The binder covers a surface made mostly of β-strands, where aliphatic and aromatic side chains lie among several charged ones. This surface belongs to the target, a bacterial ketosteroid isomerase-like protein, and the binder is a 73-residue minibinder.

Target sequence: MEWFGGYSMILHSADNLIIHKSTKPGVIILEYEVHGVVHTTNKLYDNRFCSIITIKDRKIIHWRDYMDSLAVVLATS

Starting binder sequence: LKKLKNDPFYIRLAIILKEVIKVIEEDDDEEEVDIDENGRKYYEAVFTRSSGRKMYLYAYYDKNGEFNIEEPN

The predicted pose of the binder on its target:
């Protein structure tokens, strides 16, 4: 569900990237938008993501995404 | 290893990983970097799904300067 089976949609762009630092060392927060088309419905898909990323020892050790599930439902229904 | 260039979410992964790499390299003192068996710098990413499962990815720029993301087998 979270990336939708791999074949139901095609993303063509991402934009409006904003990077936030946090008070927790090594943790950054990214806001961005993605845009595409859902192949099965031929509807436009536009979503907003908030990615919380933890960097330690020059590696990404944790990555959590939040997004608008209503956008998914509307594009895939 | 599988390349993810044809993955429907590759654009999202690539943009995010490129920006994270910039942050890491801007704070880098060039002391220690992860090098794969082909002599390339690589970056590991852990992707936590809503279920709590983790997904591991490798990201790097190849010799032609092209960005790649691979999934371990």
């Amino acid at each position: 569900m979270e990336w939708f089976g791999g074949y139901s949609m095609i993303l063509h762009s991402a934009d409006n990237l904003i990077i936030h630092k946090s008070t927790k060392p090594g943790v950054i927060i990214l806001e961005y938008e993605v845009h595409g088309v859902v192949h099965t419905t031929n509807k436009l898909y536009d979503n907003r993501f908030c990615s919380i990323i933890t960097i330690k020892d020059r590696k990404i050790i944790h990555w959590r995404d939040y997004m608008d599930s209503l956008a998914v439902v509307l594009a895939t229904s | 290893l599988k390349k993810l260039k044809n993955d429907p979410f590759y654009i999202r992964l690539a943009i995010i990983l490129k920006e994270v790499i910039k942050v890491i390299e801007e704070d880098d003192d060039e002391e220690e970097v992860d090098i794969d068996e082909n002599g390339r710098k690589y970056y590991e990413a852990v992707f936590t799904r809503s279920s709590g499962r983790k997904m591991y990815l490798y990201a790097y720029y190849d010799k032609n300067g092209e960005f790649n993301i691979e999934e371990p087998n």

All structures and outcomes here are model predictions, and none comes from an experiment. Each mutant is made from and compared with the template, meaning the best design so far, which at first is the starting binder.

## Mutant 1: D7V and A45M

What happens when the binder takes D7V in a loop and A45M in its first strand?

Result: The mutant ranks lower, and neither mutation is kept. In the template, D7 has no stable partner on the target, while A45 rests against target I60. The mutant cannot be placed on the target with confidence, so its contacts are unknown. Methionine may be too large for the space beside I60, but its effect cannot be separated from that of D7V.

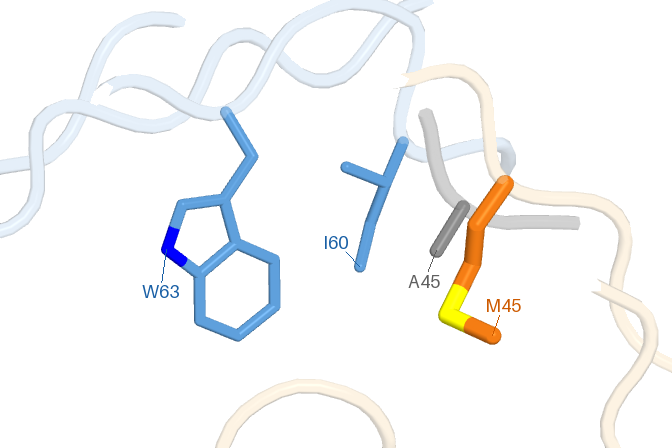
A45M beside target I60 and W63, with the old side chain in gray, the new one in orange and target residues in blue. Dashes in these pictures mark polar contacts in a single prediction; the text counts only contacts that most of the models share.

## Mutant 2: I16A and I24M

How does the binder fare with I16A and I24M, both in its first helix?

Result: Predicted affinity is about the same, and the template stays. Binder I16 lies against target Y32, I53 and W63, whereas alanine reaches only W63. Methionine at 24 keeps the isoleucine's contacts with target I55 and R58 and adds K59. The loss and gain may offset each other, or both may matter little.

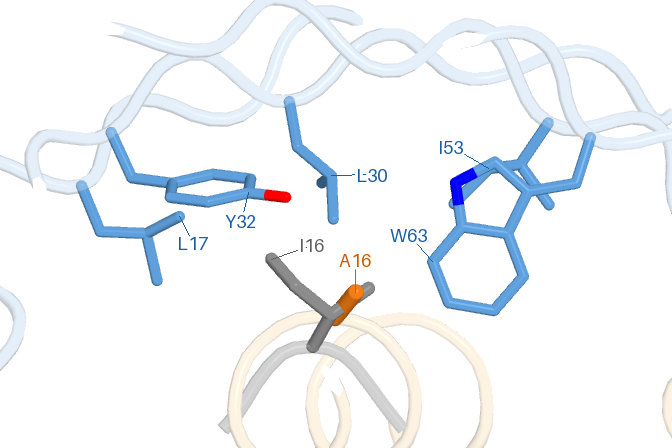
I16A among target L17, L30, Y32, I53 and W63.

## Mutant 3: R12K

R12K exchanges one positive side chain for another in the first helix. What follows?

Result: Predicted affinity increases, and R12K enters the template. Like arginine, lysine contacts target Y32, V34 and F49 and forms a salt bridge with D65. The hydrogen bond to Y32 disappears, while binder K12 and F9 both gain contact with target M1. Lysine's slimmer tip may fit this partly aromatic site more easily while still supplying the charge.

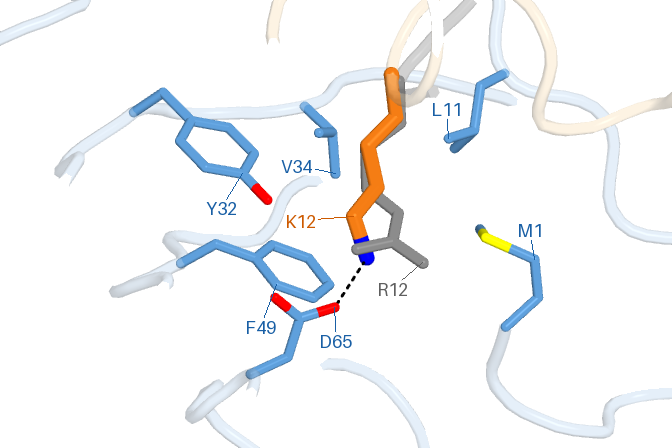
R12K with target M1, L11, Y32, V34, F49 and D65.

## Mutant 4: I24V and E25L

What is the effect of the neighbouring mutations I24V and E25L, late in the first helix?

Result: This mutant ranks far lower and is discarded. In the template, I24 sits against target I55 and R58, and E25 forms a salt bridge with R58. No reliable bound arrangement emerges for the mutant. Valine shortens a hydrophobic side chain and leucine removes a negative charge, so either or both could be responsible.

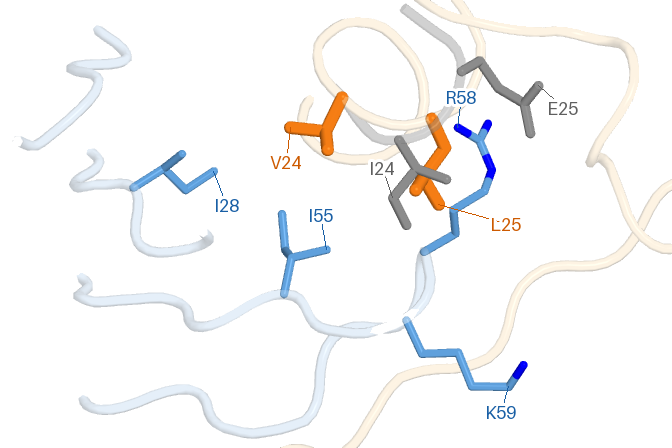
I24V and E25L near target I28, I55, R58 and K59.

## Mutant 5: I11P

How does the design respond to I11P, near the start of the first helix?

Result: The ranking is essentially unchanged, so I11 stays. Isoleucine contacts target H12, S13 and A14, while proline shifts to L11, H12 and S13. Other contacts are traded too: binder I15 gains target D15 and Y32, for example, while binder E25 loses its salt bridge to R58. Proline is often tolerated in a helix's first turn, which may apply here.

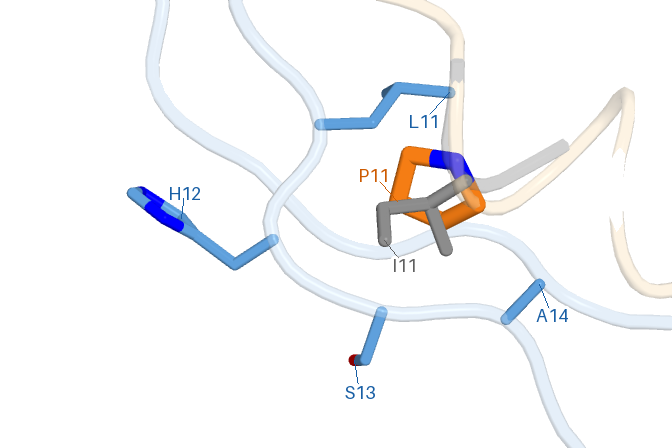
I11P alongside target L11, H12, S13 and A14.

## Mutant 6: E19M

E19M replaces a charged side chain in the first helix with a nonpolar one. Where does this mutant rank?

Result: It ranks lower, and the template keeps E19. Both side chains lie against target L17 and I19, so methionine finds no new partner despite its hydrophobic neighbours. Elsewhere, binder E44 gains a salt bridge with target K59. These contacts do not explain the decline.

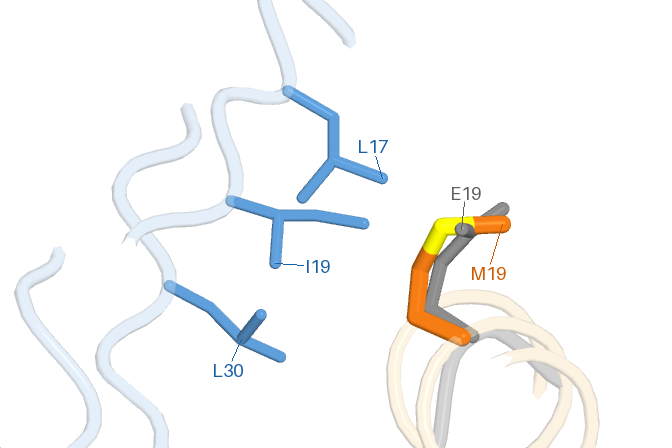
E19M next to target L17, I19 and L30.

## Mutant 7: V20S

What does V20S, which puts a small polar residue in the first helix, do to predicted affinity?

Result: Predicted affinity increases, and V20S is carried forward. Valine contacts target I53, I55 and I60, and serine keeps I55 and I60. Binder I16 now reaches target I53 and binder E19 reaches L30, although binder K12 loses V34 and binder F47 loses M1. A smaller residue may let the helix settle differently against the strands. No hydrogen bond from serine to the target appears.

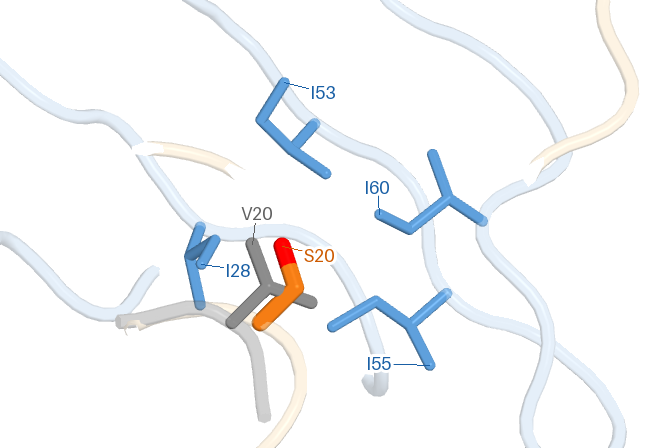
V20S facing target I28, I53, I55 and I60.

## Mutant 8: V23I

What comes of adding one carbon to a side chain in the first helix with V23I?

Result: The mutant ranks about level with the template, which retains V23. Either residue touches target I28 and I55, while binder S20 loses contact with I55 in the mutant. The extra carbon seems to be accommodated without reaching anything new.

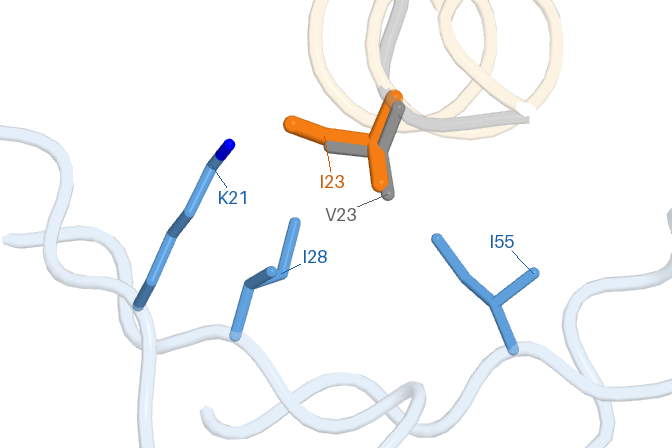
V23I with target K21, I28 and I55.

## Mutant 9: K12S

How does K12S, a short neutral side chain in the first helix, compare with the template?

Result: Predicted affinity decreases sharply, so K12 stays. Lysine lies along target Y32 and F49 and pairs with D65, whereas serine only grazes target L11, Y32 and V34. A new backbone hydrogen bond between binder E32 and target R58 does not make up the difference. The site probably needs the length and positive charge that lysine and arginine share, though this mutation removes both at once.

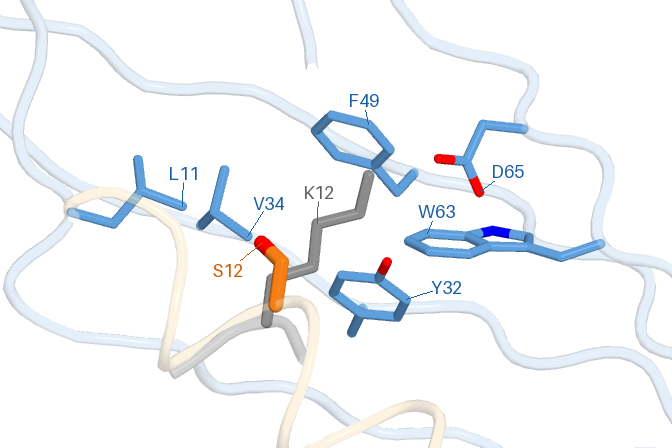
K12S among target L11, Y32, V34, F49, W63 and D65.

## Mutant 10: A45Y

What happens when A45Y places an aromatic ring on the first strand?

Result: The design ranks lower, and alanine remains. Tyrosine still contacts target I60, and binder F47 gains contact with it too, but binder E44 and V46 lose their backbone hydrogen bonds to I60. Binder K41 also ceases to sit near the like-charged target R58. Bulk at 45 probably disturbs the pairing between binder and target strands, a reading consistent with the earlier mutant containing A45M.

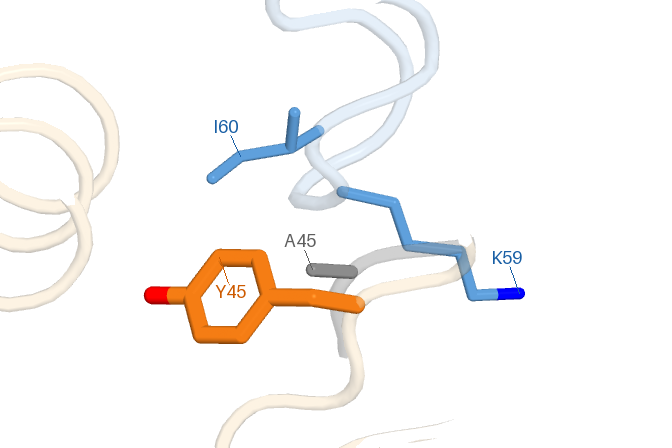
A45Y beside target K59 and I60.

## Mutant 11: I16V

I16V trims one carbon from a side chain in the first helix. What is the outcome?

Result: The mutant ranks higher and becomes the template. Valine keeps target Y32, I53 and W63 and adds L30. Along the helix, binder K12, I15 and L17 gain contacts with target V34, Y32 and W63, respectively. Valine may be small enough to let the helix sit closer, yet large enough to hold contacts that alanine lost in mutant 2.

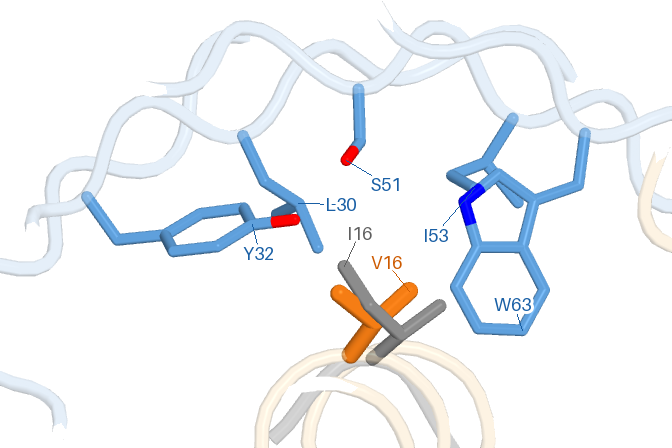
I16V surrounded by target L30, Y32, S51, I53 and W63.

## Mutant 12: V33A and F47K

What do V33A in a loop and F47K in the first strand do together?

Result: Predicted affinity increases, and both mutations are kept. Binder residue 33 only brushes target R58, whether valine or alanine. Binder F47 rests against target W63 and D65, and lysine preserves the W63 contact while forming a salt bridge with D65. A positive partner for that aspartate is a plausible explanation, but neither mutation is tested alone.

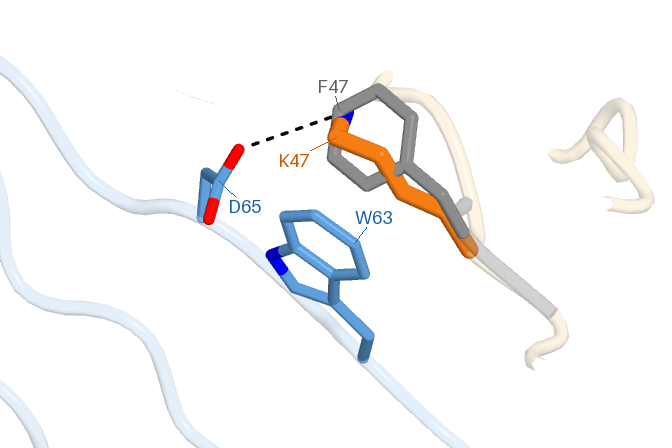
F47K next to target W63 and D65.

## Mutant 13: I11P

How does I11P fare in the first helix of the present template?

Result: Predicted affinity again holds about steady, and proline is not adopted. As before, it exchanges target A14 for L11 while keeping H12 and S13. Binder I15 gains target D15, and binder E19 gains target I19. Similar outcomes in two templates suggest that this position does not depend on isoleucine.

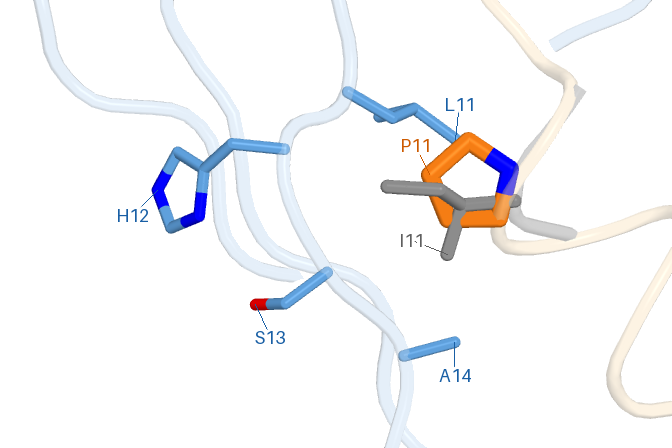
I11P near target L11, H12, S13 and A14.

## Mutant 14: I15F

What follows when I15F makes an aliphatic position in the first helix aromatic?

Result: The two designs rank about equally, so I15 stays. Phenylalanine retains target A14, L17 and Y32 and adds D15. Binder I11 trades target A14 for L11, and binder E31 meets target R58 but also approaches the like-charged D57. There appears to be room for a ring, with no net advantage.

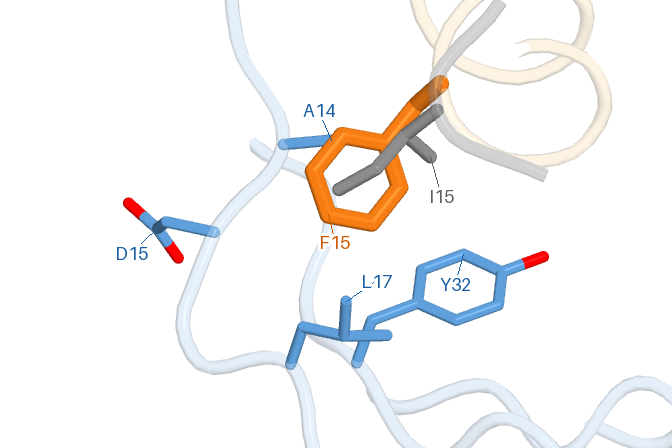
I15F with target A14, D15, L17 and Y32.

## Mutant 15: F9W

F9W enlarges an aromatic residue in the loop before the first helix. How does it compare?

Result: There is no clear change in predicted affinity, and F9 remains. Both rings contact target M1, F4, M9 and L11, and tryptophan also reaches E2. Binder L13 gains target M1, while binder P8 loses target I10. Phenylalanine may already cover the useful part of this hydrophobic patch.

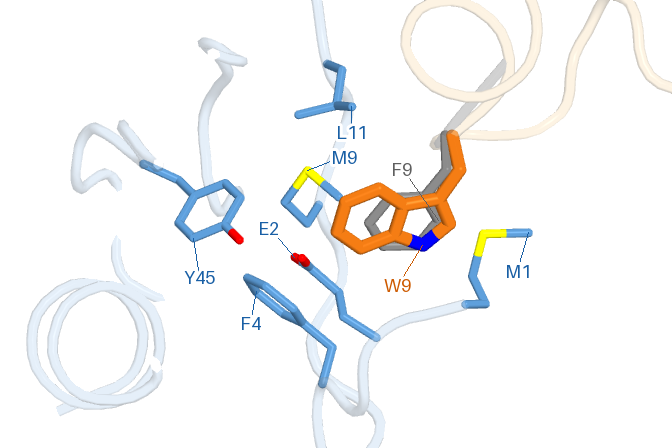
F9W among target M1, E2, F4, M9, L11 and Y45.

## Mutant 16: V23I and R53S

Where does a mutant with V23I in the first helix and R53S in the second strand rank?

Result: It ranks about the same, and neither mutation is kept. Binder residue 23 touches target I28 and I55 either way, and binder residue 53 makes no lasting contact as arginine or serine. Binder I15 loses target L17. Since V23I was also neutral alone in an earlier template, both mutations probably have little effect.

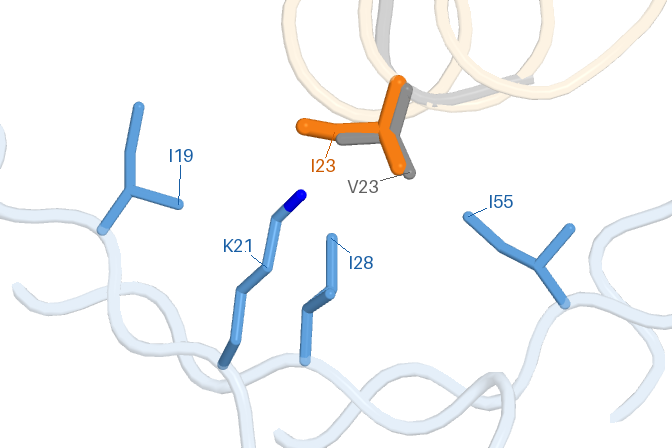
V23I near target I19, K21, I28 and I55.

## Mutant 17: E44D

What does shortening an acidic side chain in the first strand with E44D do?

Result: Predicted affinity stays about level, and E44 is retained. Aspartate, like glutamate, contacts target K59 and makes a backbone hydrogen bond with I60. Elsewhere, binder E19 gains target I19. Strand pairing uses main-chain atoms, which may explain why the shorter side chain serves equally well.

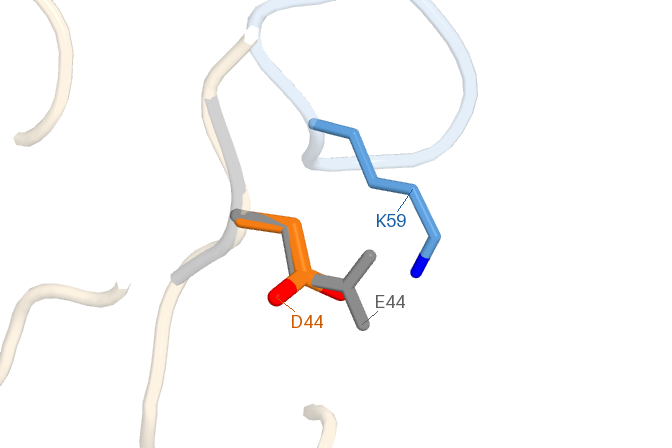
E44D beside target K59.

## The overall best design

Mutant 12 is the best design. It carries R12K, I16V, V20S, V33A and F47K, ranks far higher than the starting binder, and has a confidently predicted interface.

Final binder sequence: LKKLKNDPFYIKLAIVLKESIKVIEEDDDEEEADIDENGRKYYEAVKTRSSGRKMYLYAYYDKNGEFNIEEPN

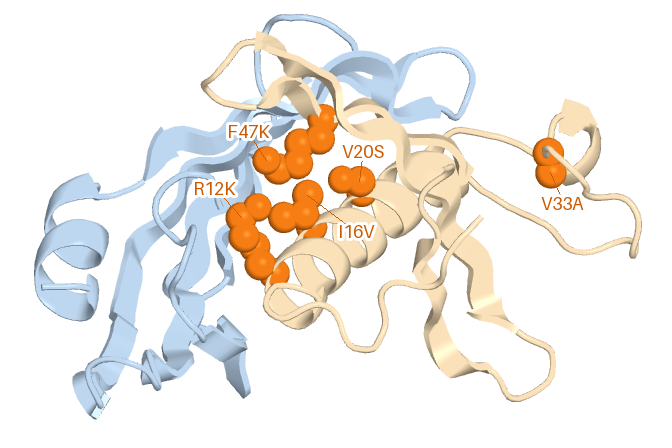
The whole final complex, with the target in pale blue, the binder in pale orange and side chains that differ from the start as orange spheres.

The predictions favor a binder that lays a helix across the target's hydrophobic strands and pairs a strand of its own with the backbone of target I60 and W63. On the helix, position 12 does best with a long positive side chain, lysine ahead of arginine, that runs past target Y32 and F49 to D65. Modest size is preferred further along, with valine at 16 against target L30, Y32, I53 and W63, and serine at 20 against I60. Glutamate is favored over methionine at 19.

On the binder strand, positions 44, 46 and 48 supply the backbone hydrogen bonds, and alanine suits 45. Lysine at 47, favored together with V33A, gives target D65 another positive partner. Around this core, an aromatic residue at binder position 9 covers target M1, F4, M9 and L11, branched hydrophobic residues at 23 and 24 meet target I55, and acidic residues at 25 and 28 pair with target R58.

The substitutions tried at binder positions 9, 11, 15, 23 and 44 are tolerated but bring no predicted gain. The predictions argue against a short neutral residue at 12, a bulky one at 45, and shortening I24 while removing the charge at 25.